# A minibinder for a Ferrimonas CAP domain, mutation by mutation

Let's begin with the surface our binder covers on its target, a CAP domain-containing protein from Ferrimonas. An exposed strand runs through it, offering backbone hydrogen bonds, and on either side lie loops and helices bearing aromatic and charged side chains.

Here is the target: MFKPRWSCSALLLYAMTVSISANDKGGMGVDTLPGPRESASVQYLACTEEIGRLLEQINAIRAEGANCVGSYMEPVSSLRPNPLLEHAAFEHAYSMATHNFLSHTGRDGRDVGQRVSSYGYHWRLVGENIAAGQPSVDKAVEEWLESAEHCRNLMSAEYRETGFACVANPRAEYRYYWVQVFATSME

And here is the starting binder, 69 residues long: MTKFEKAAKEFLEEIGLDGLLDIDENTIIELRYPVGEDEYITVTLYVKDDKYFLLLKDENGEPEIISLN

Here is the predicted structure of the unmutated complex.
């Protein structure tokens, strides 16, 4: 089994000012990032429509069961979207796209657990998937299903809630930055 | 066993060695293990340079790193 690896050198941190014009085709974004005058400095393509499709596809797979490369995984319950997890995912995707890096460690040193906690989600289990470069949900899901281990992770009964984000920045190295946060609450 | 060793063992049993995710540097998983009232040991699974690690810490932030390789 090959593990394609984009992020072998992804520990590079860039402090860059990005000036981009954006066409937001996703409609209503969950953009909580302040920007009194960001229109001229940074533009983002909110992948809101793609995020909805991603959740639907993942839950359809979970409900039907999946063959994870020769190992059948029984159906599991749907993941519920959670706005606190979505905010944490967006914050990190936005940071990676804006500052042109790919890492679980934010520029402030925080990991996913600390980010999720900062939004008020009291987690028992939390995980984060990051990806960069995939231009669509269909490609991201396809790659996950073709990996036995990612496929088994998608089918994990341990997760209850999730939040997705996608930020597109044409000036960044990978253009598309994907974050999935998944969690089970302490309560 | 120490509290950290116990938490690491419980993490691996809960995630499963045969169910250990095919994760790379693009995936991180954290789990909290209670050890008292509002006290936890946090176990973080991450990948660096194709090697798997557990980062273990309690509320006091005294971390320990275990290589799974």
């Amino acid at each position: 089994m090959f593990k394609p690896r984009w992020s072998c050198s992804a520990l590079l941190l860039y402090a860059m000012t990005v000036s981009i014009s954006a066409n937001d085709k996703g409609g209503m974004g969950v953009d909580t990032l302040p920007g009194p005058r960001e229109s001229a400095s940074v533009q983002y393509l909110a992948c809101t429509e793609e995020i909805g499709r991603l959740l639907e596809q993942i839950n359809a797979i979970r409900a039907e069961g999946a063959n994870c490369v020769g190992s059948y995984m029984e159906p599991v319950s749907s993941l519920r979207p959670n706005p606190l997890l979505e905010h944490a995912a967006f914050e990190h995707a936005y940071s990676m796209a804006t500052h042109n890096f790919l890492s679980h460690t934010g520029r402030d040193g925080r990991d996913v657990g600390q980010r999720v906690s900062s939004y008020g989600y009291h987690w028992r289990l939390v995980g984060e998937n990051i990806a960069a470069g995939q231009p669509s949900v269909d490609k991201a899901v396809e790659e996950w299903l073709e990996s036995a281990e990612h496929c088994r992770n998608l089918m994990s009964a341990e997760y209850r809630e999730t939040g997705f984000a996608c930020v597109a920045n044409p000036r960044a190295e990978y253009r598309y930055y994907w974050v999935q946060v998944f969690a089970t609450s302490m309560e | 066993m120490t509290k950290f060793e116990k938490a690491a063992k419980e993490f691996l049993e809960e995630i499963g060695l045969d169910g250990l995710l095919d994760i790379d540097e693009n995936t991180i998983i954290e789990l909290r293990y209670p050890v008292g009232e509002d006290e936890y040991i946090t176990v973080t699974l991450y990948v660096k340079d194709d090697k798997y690690f557990l980062l273990l810490k309690d509320e006091n932030g005294e971390p320990e790193i275990i290589s799974l390789n």

Every structure and binding outcome here comes from prediction, and nothing has been measured.

The binder's first strand pairs with the target's strand from R124 to I130. Mutations always refer to the binder, and the residues they contact belong to the target. We compare each candidate with the parent sequence, the best design so far.

## N26D/T42D

The binder's loop residue N26 makes backbone hydrogen bonds to the target's H104 and I130, and packs against I130. T42, on the second strand, only grazes W123. Per the model, N26D/T42D probably enhances recognition of the target, so this becomes the parent sequence.

D26 keeps both hydrogen bonds but loses the packing, while D42 rests against W123. The binder also shifts, giving its D22 a salt bridge to the target's R152. That may help, but we cannot credit either mutation alone.

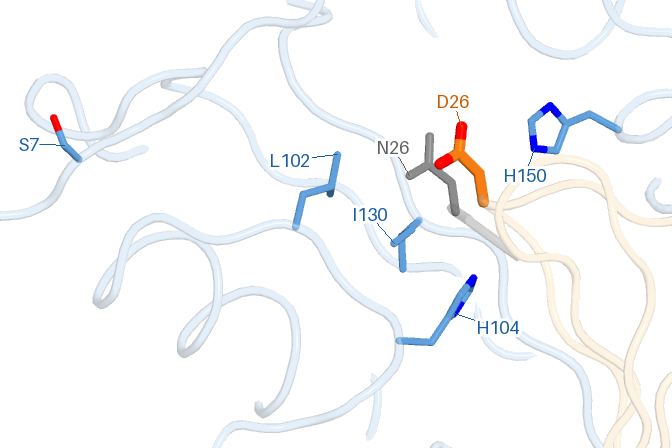
N26D near target residues H104 and I130, with the old side chain gray, the new one orange and the target's residues blue. Dashes in these pictures mark polar contacts in a single prediction; the text counts only contacts that most of the models share.

## G19M

G19, in the second helix, has no lasting target contact. The G19M variant's predicted engagement with the target likely fades.

The methionine reaches the target's E158, but the binder moves and its L31 loses contact with R124. Perhaps a greasy side chain gains too little beside a carboxylate to offset that.

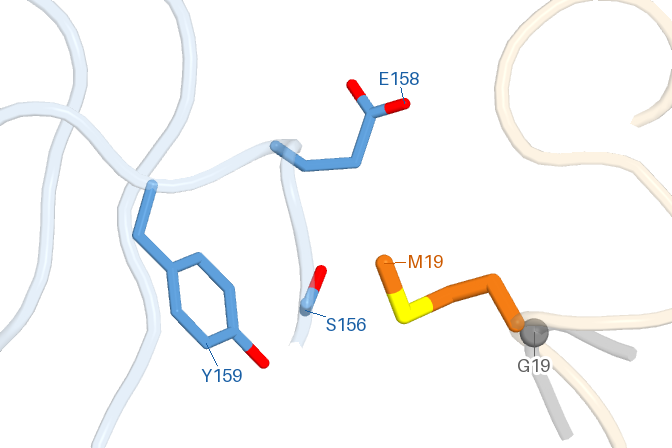
G19M with target residues S156, E158 and Y159.

## E30K

On the first strand, E30 pairs with the target's V126 backbone, leans on W123 and sits near D111, another negative charge. In our computational screen, E30K is predicted to weaken binding sharply.

No reliable complex emerges. You might expect lysine to suit D111, and the contacts don't explain the loss.

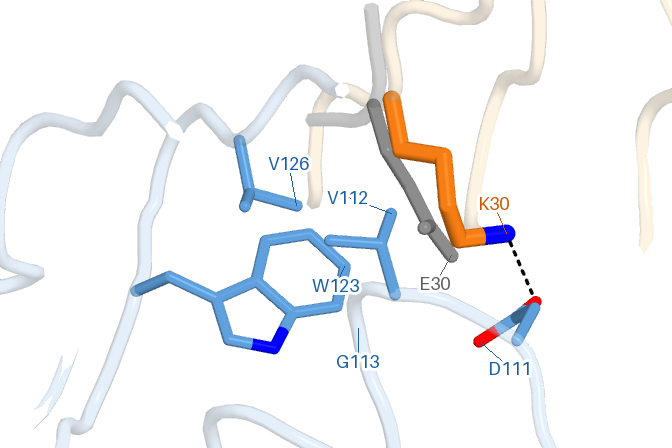
E30K with target residues D111, W123 and V126.

## E25R/E30F

Now E30, beside the target's D111 and W123, changes along with loop residue E25, which just brushes H104. It seems from the prediction that E25R/E30F binds much less strongly than the parent sequence.

The model cannot place it with confidence. Burying D111 under an aromatic ring could be costly, but the charge reversal at 25 may also matter.

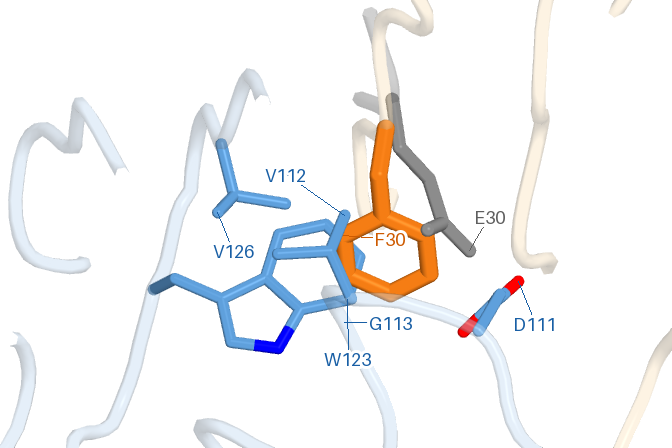
E30F overlaid on the earlier design's pose, with target residues D111, W123 and V126.

## I23V/D26W/E30G/R32S

Loop residue I23 hardly contacts the target's E149, whereas D26, E30 and R32 pair with its backbone at I130, V126 and R124. R32 also lies against W123 and M186. Per the model, this combination probably impairs recognition severely.

We get no trustworthy pose. Glycine and serine may strip packing from the paired strand, though four mutations leave the cause open.

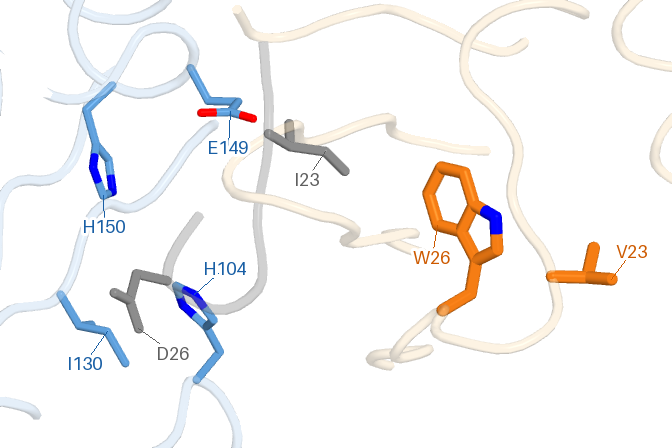
D26W and I23V overlaid on the earlier design's pose, with target residues H104, I130, E149 and H150.

## L21D/L31M/R32K/D42M

The backbone of L21, in the second helix, hydrogen-bonds to the target's R152. L31 lies against R124 and L125, and both R32 and D42 touch W123. This variant's computed engagement likely fades drastically.

Its position on the target is uncertain. Lysine keeps the charge at 32 but lacks arginine's flat guanidinium, one possible cost among several.

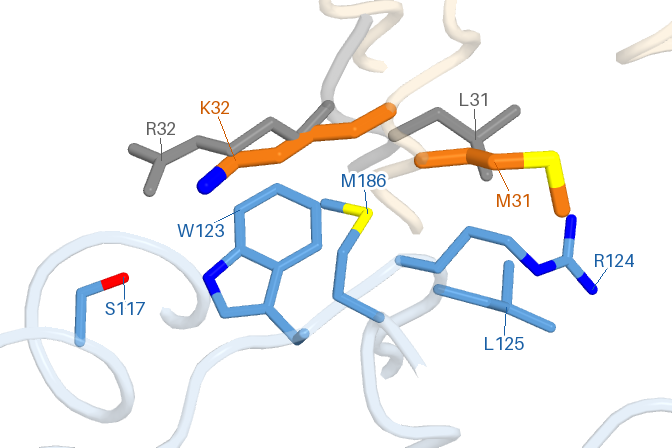
R32K and L31M with target residues W123, R124, L125 and M186.

## D22N

D22, in the second helix, packs against the target's R152 and forms a salt bridge with it. In our screen, D22N is predicted to leave binding about unchanged, and we keep the parent sequence.

The pose shifts, and asparagine retains the packing without the bridge. So the charge here appears dispensable.

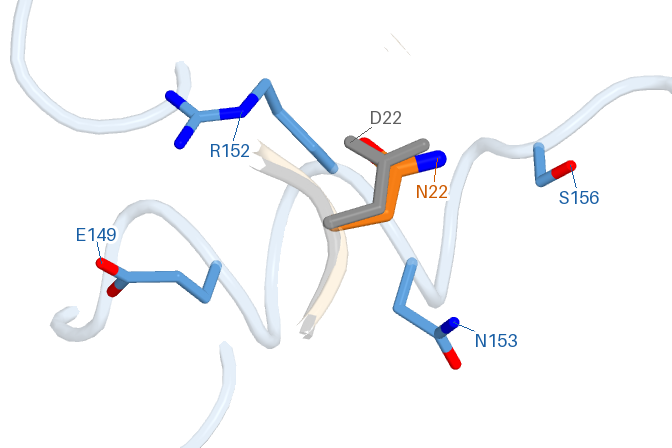
D22N with target residues E149, R152 and N153, the old binder overlaid on the new pose.

## T27Y

T27 opens the first strand, hydrogen-bonding to the target's N129 and, through its backbone, to H104. It seems that T27Y binds far less strongly than the parent sequence in the model.

No convincing arrangement is found. Threonine is compact and favors strands, and a tyrosine ring probably cannot fit while preserving those bonds.

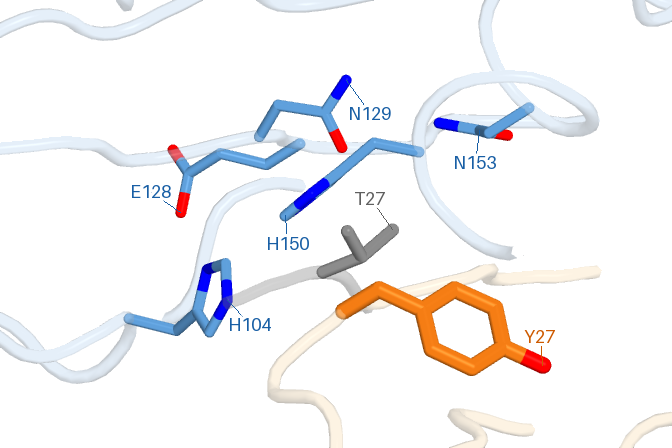
T27Y overlaid on the earlier design's pose, with target residues H104, E128 and N129.

## E25N

Back in the loop, E25 makes only glancing contact with the target's H104. Per the model, E25N probably impairs recognition greatly.

The binder has no dependable placement, and so slight a contact doesn't explain why.

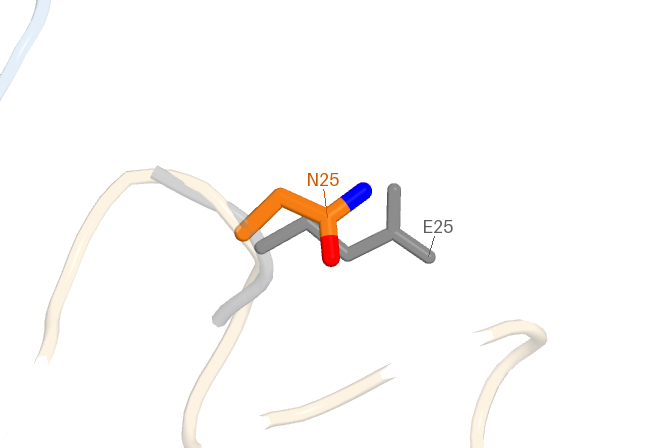
E25N overlaid on the earlier design's pose, with no target residue near enough to draw.

## L21Y/I29F/E30Y/D42V

L21 hydrogen-bonds to the target's R152, I29 skims the strand around G127, and E30 and D42 both meet W123. This variant's modelled engagement likely falls steeply.

The complex is left unresolved. Three new aromatic rings may crowd the interface, but we can't single one out.

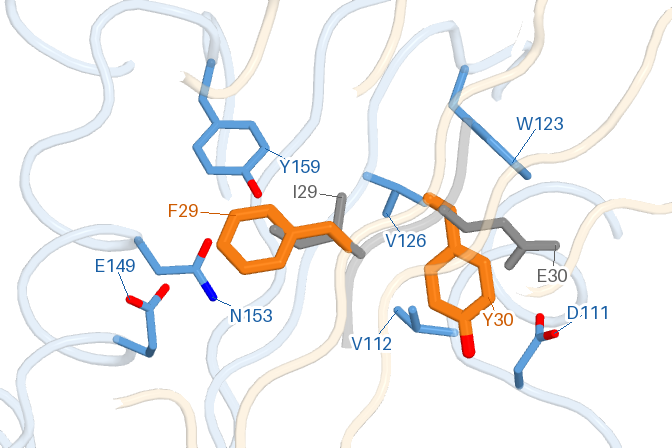
E30Y and I29F with target residues including D111, W123, V126 and Y159.

## D22A

We return to D22 and its salt bridge with the target's R152. In our screen, D22A is predicted to strengthen binding substantially, and we carry it forward.

Alanine nestles against both R152 and N153, while the binder's L21 trades its hydrogen bond to R152 for packing. A small, helix-favoring residue probably fits more snugly here and has no polar group to strip of water. That would also explain why asparagine gains nothing.

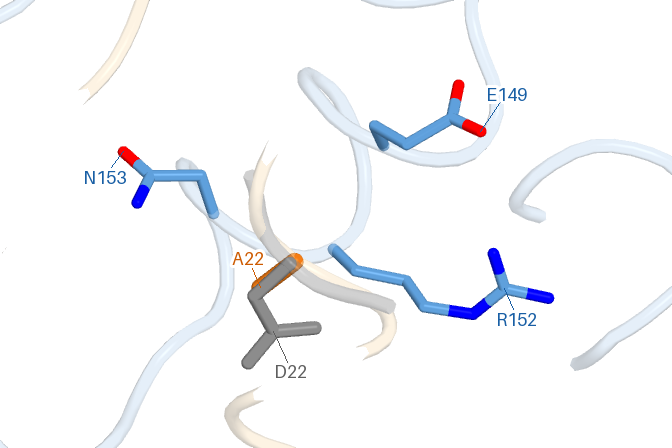
D22A with target residues E149, R152 and N153.

## L21M/L31G

L21 now rests on the target's R152, and L31 on L125. It seems from the prediction that L21M/L31G binds much less strongly than the parent sequence.

M21 still meets R152, but G31 scarcely touches the target, and the binder's P34 loses M186. Lost packing is plausible, though neither mutation is isolated.

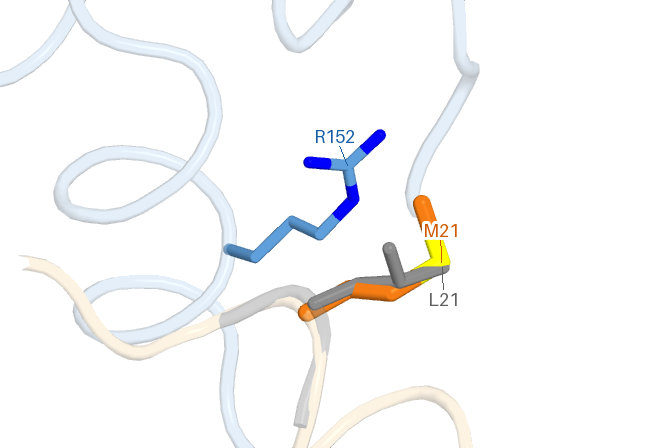
L21M with target residue R152.

## G19M/D24S

G19 has no regular target contact. Loop residue D24 hydrogen-bonds to the target's H150 and presses against the like-charged E149. Per the model, G19M/D24S probably leaves recognition intact, and the parent sequence stays.

M19 again reaches E158. S24 still touches E149, shedding both the repulsion and the hydrogen bond, so gains and losses may cancel.

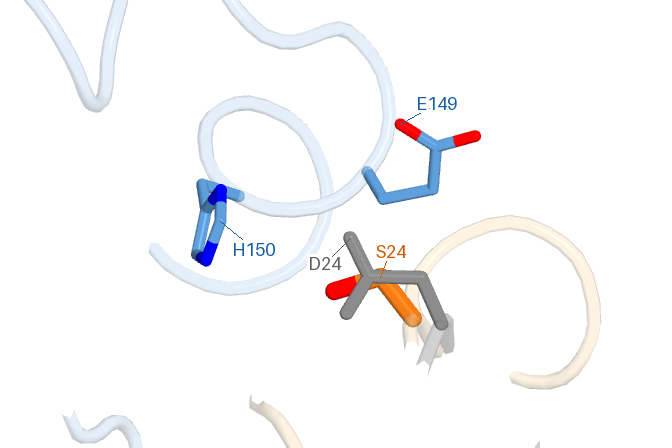
D24S with target residues E149 and H150.

## D18E/I28Q/E30Q/L31G

D18, in the second helix, makes no consistent contact. On the first strand, I28 packs against the target's H104 and V112, E30 sits near D111, and L31 touches L125. This variant's predicted engagement likely intensifies, making it our new parent sequence.

The longer E18 forms a salt bridge with R152. Q30 hydrogen-bonds to D111 and the G113 backbone, plausibly turning repulsion into attraction. Q28 keeps H104 and its backbone pairing with E128, but loses V112. Notice that G31, again barely in contact, is tolerated in this company. The credit belongs to the set.

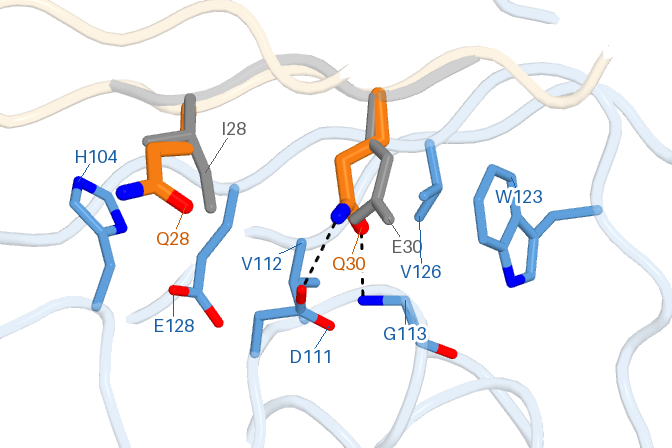
E30Q and I28Q with target residues including H104, D111, G113 and E128.

## E14R/L21V/D26V/D42L

E14, in the first helix, forms a salt bridge with the target's R124, though it lies near E158. L21 touches R152, D26 bonds to H104 and I130, and D42 meets W123. In our screen, this combination is predicted to weaken binding severely.

No credible pose results. Arginine facing R124 is one suspect, and valine may distort the loop at 26.

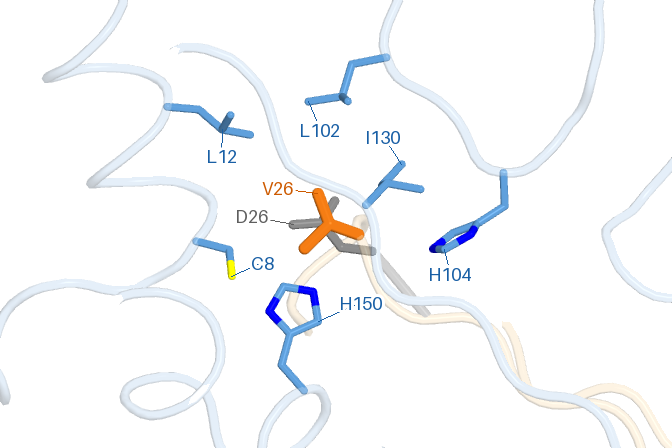
D26V with target residues including H104, I130 and H150.

## Y33F

Y33, on the first strand, lightly touches the target's R124 and L125. It seems that Y33F binds about as strongly as the parent sequence in the model, so we don't adopt it.

The ring now packs against R124, and the hydroxyl apparently contributes little.

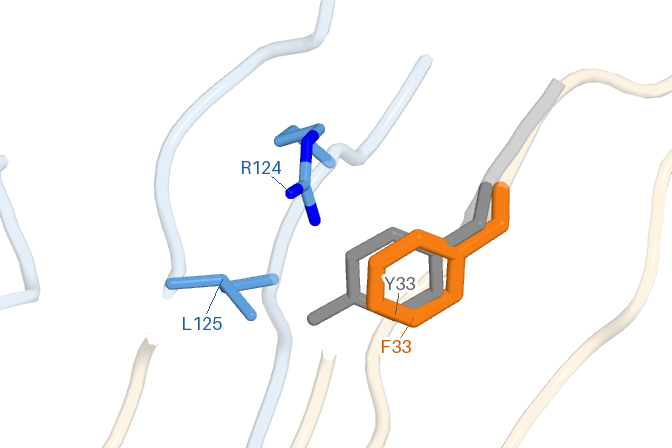
Y33F with target residues R124 and L125.

## E18D/L21M/R32P/Y33I

E18 and L21 both engage the target's R152. R32 pairs with the R124 backbone, and Y33 grazes that residue. Per the model, these mutations probably impair recognition profoundly.

The binder cannot be positioned reliably. Proline has no backbone NH for strand pairing, and the shorter D18 may miss R152, but their effects are entangled.

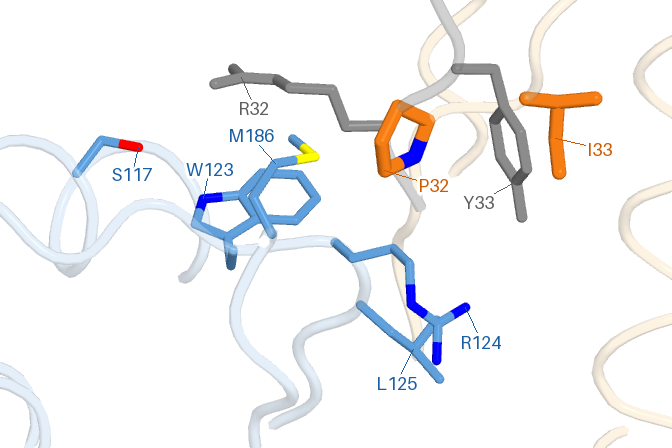
R32P and Y33I with target residues W123, R124, L125 and M186.

## E14D/I23K

E14 bridges to the target's R124 and packs against L125, while I23 barely reaches E149. The E14D/I23K variant's computed engagement likely fades sharply.

D14 keeps the bridge but loses L125, and K23 finds no stable partner. The binder's A22 also comes away from R152 and N153. Lost packing at both sites may be responsible.

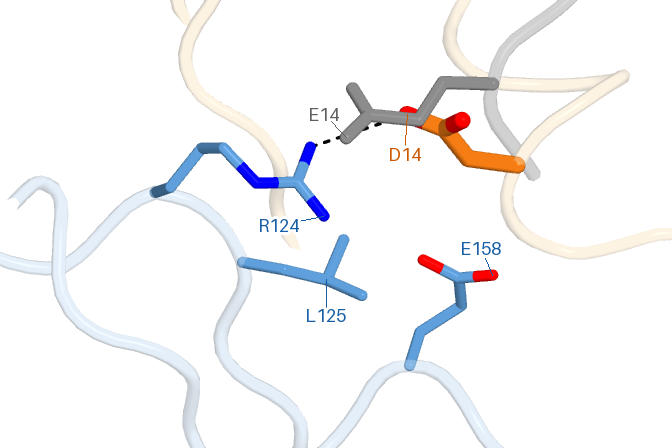
E14D with target residues R124, L125 and E158.

## What this target wants

The best design overall carries D18E/D22A/N26D/I28Q/E30Q/L31G/T42D. Its modelled interface is confident, and it is predicted to bind far better than the start.

Here is its sequence: MTKFEKAAKEFLEEIGLEGLLAIDEDTQIQGRYPVGEDEYIDVTLYVKDDKYFLLLKDENGEPEIISLN

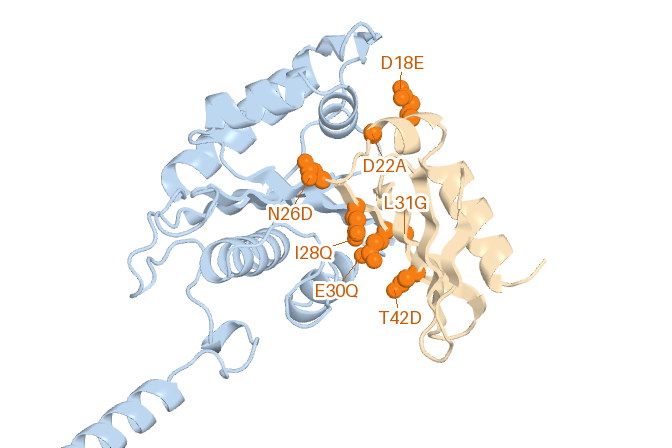
The final complex, with the target pale blue, the binder pale orange and side chains that differ from the start as orange spheres.

The predictions favor a binder whose positions 26, 28, 30 and 32 pair with the target's backbone at I130, E128, V126 and R124. Along that stretch they favor compact threonine at 27 for N129, isoleucine at 29 against G127 and F182, neutral glutamine at 30 for D111, and arginine at 32 against W123 and M186.

Around the strand, the preferred design has binder glutamates at 14 and 18 reaching the target's R124 and R152, and lysine at 57 bridging to D111. The clearest single gain is small, nonpolar alanine at 22, against R152 and N153.

The predictions argue against tyrosine at 27, lysine at 30 and asparagine at 25. Less certainly, since those mutations come in groups, they discourage aromatics at 30 and replacing L21, D26 or R32.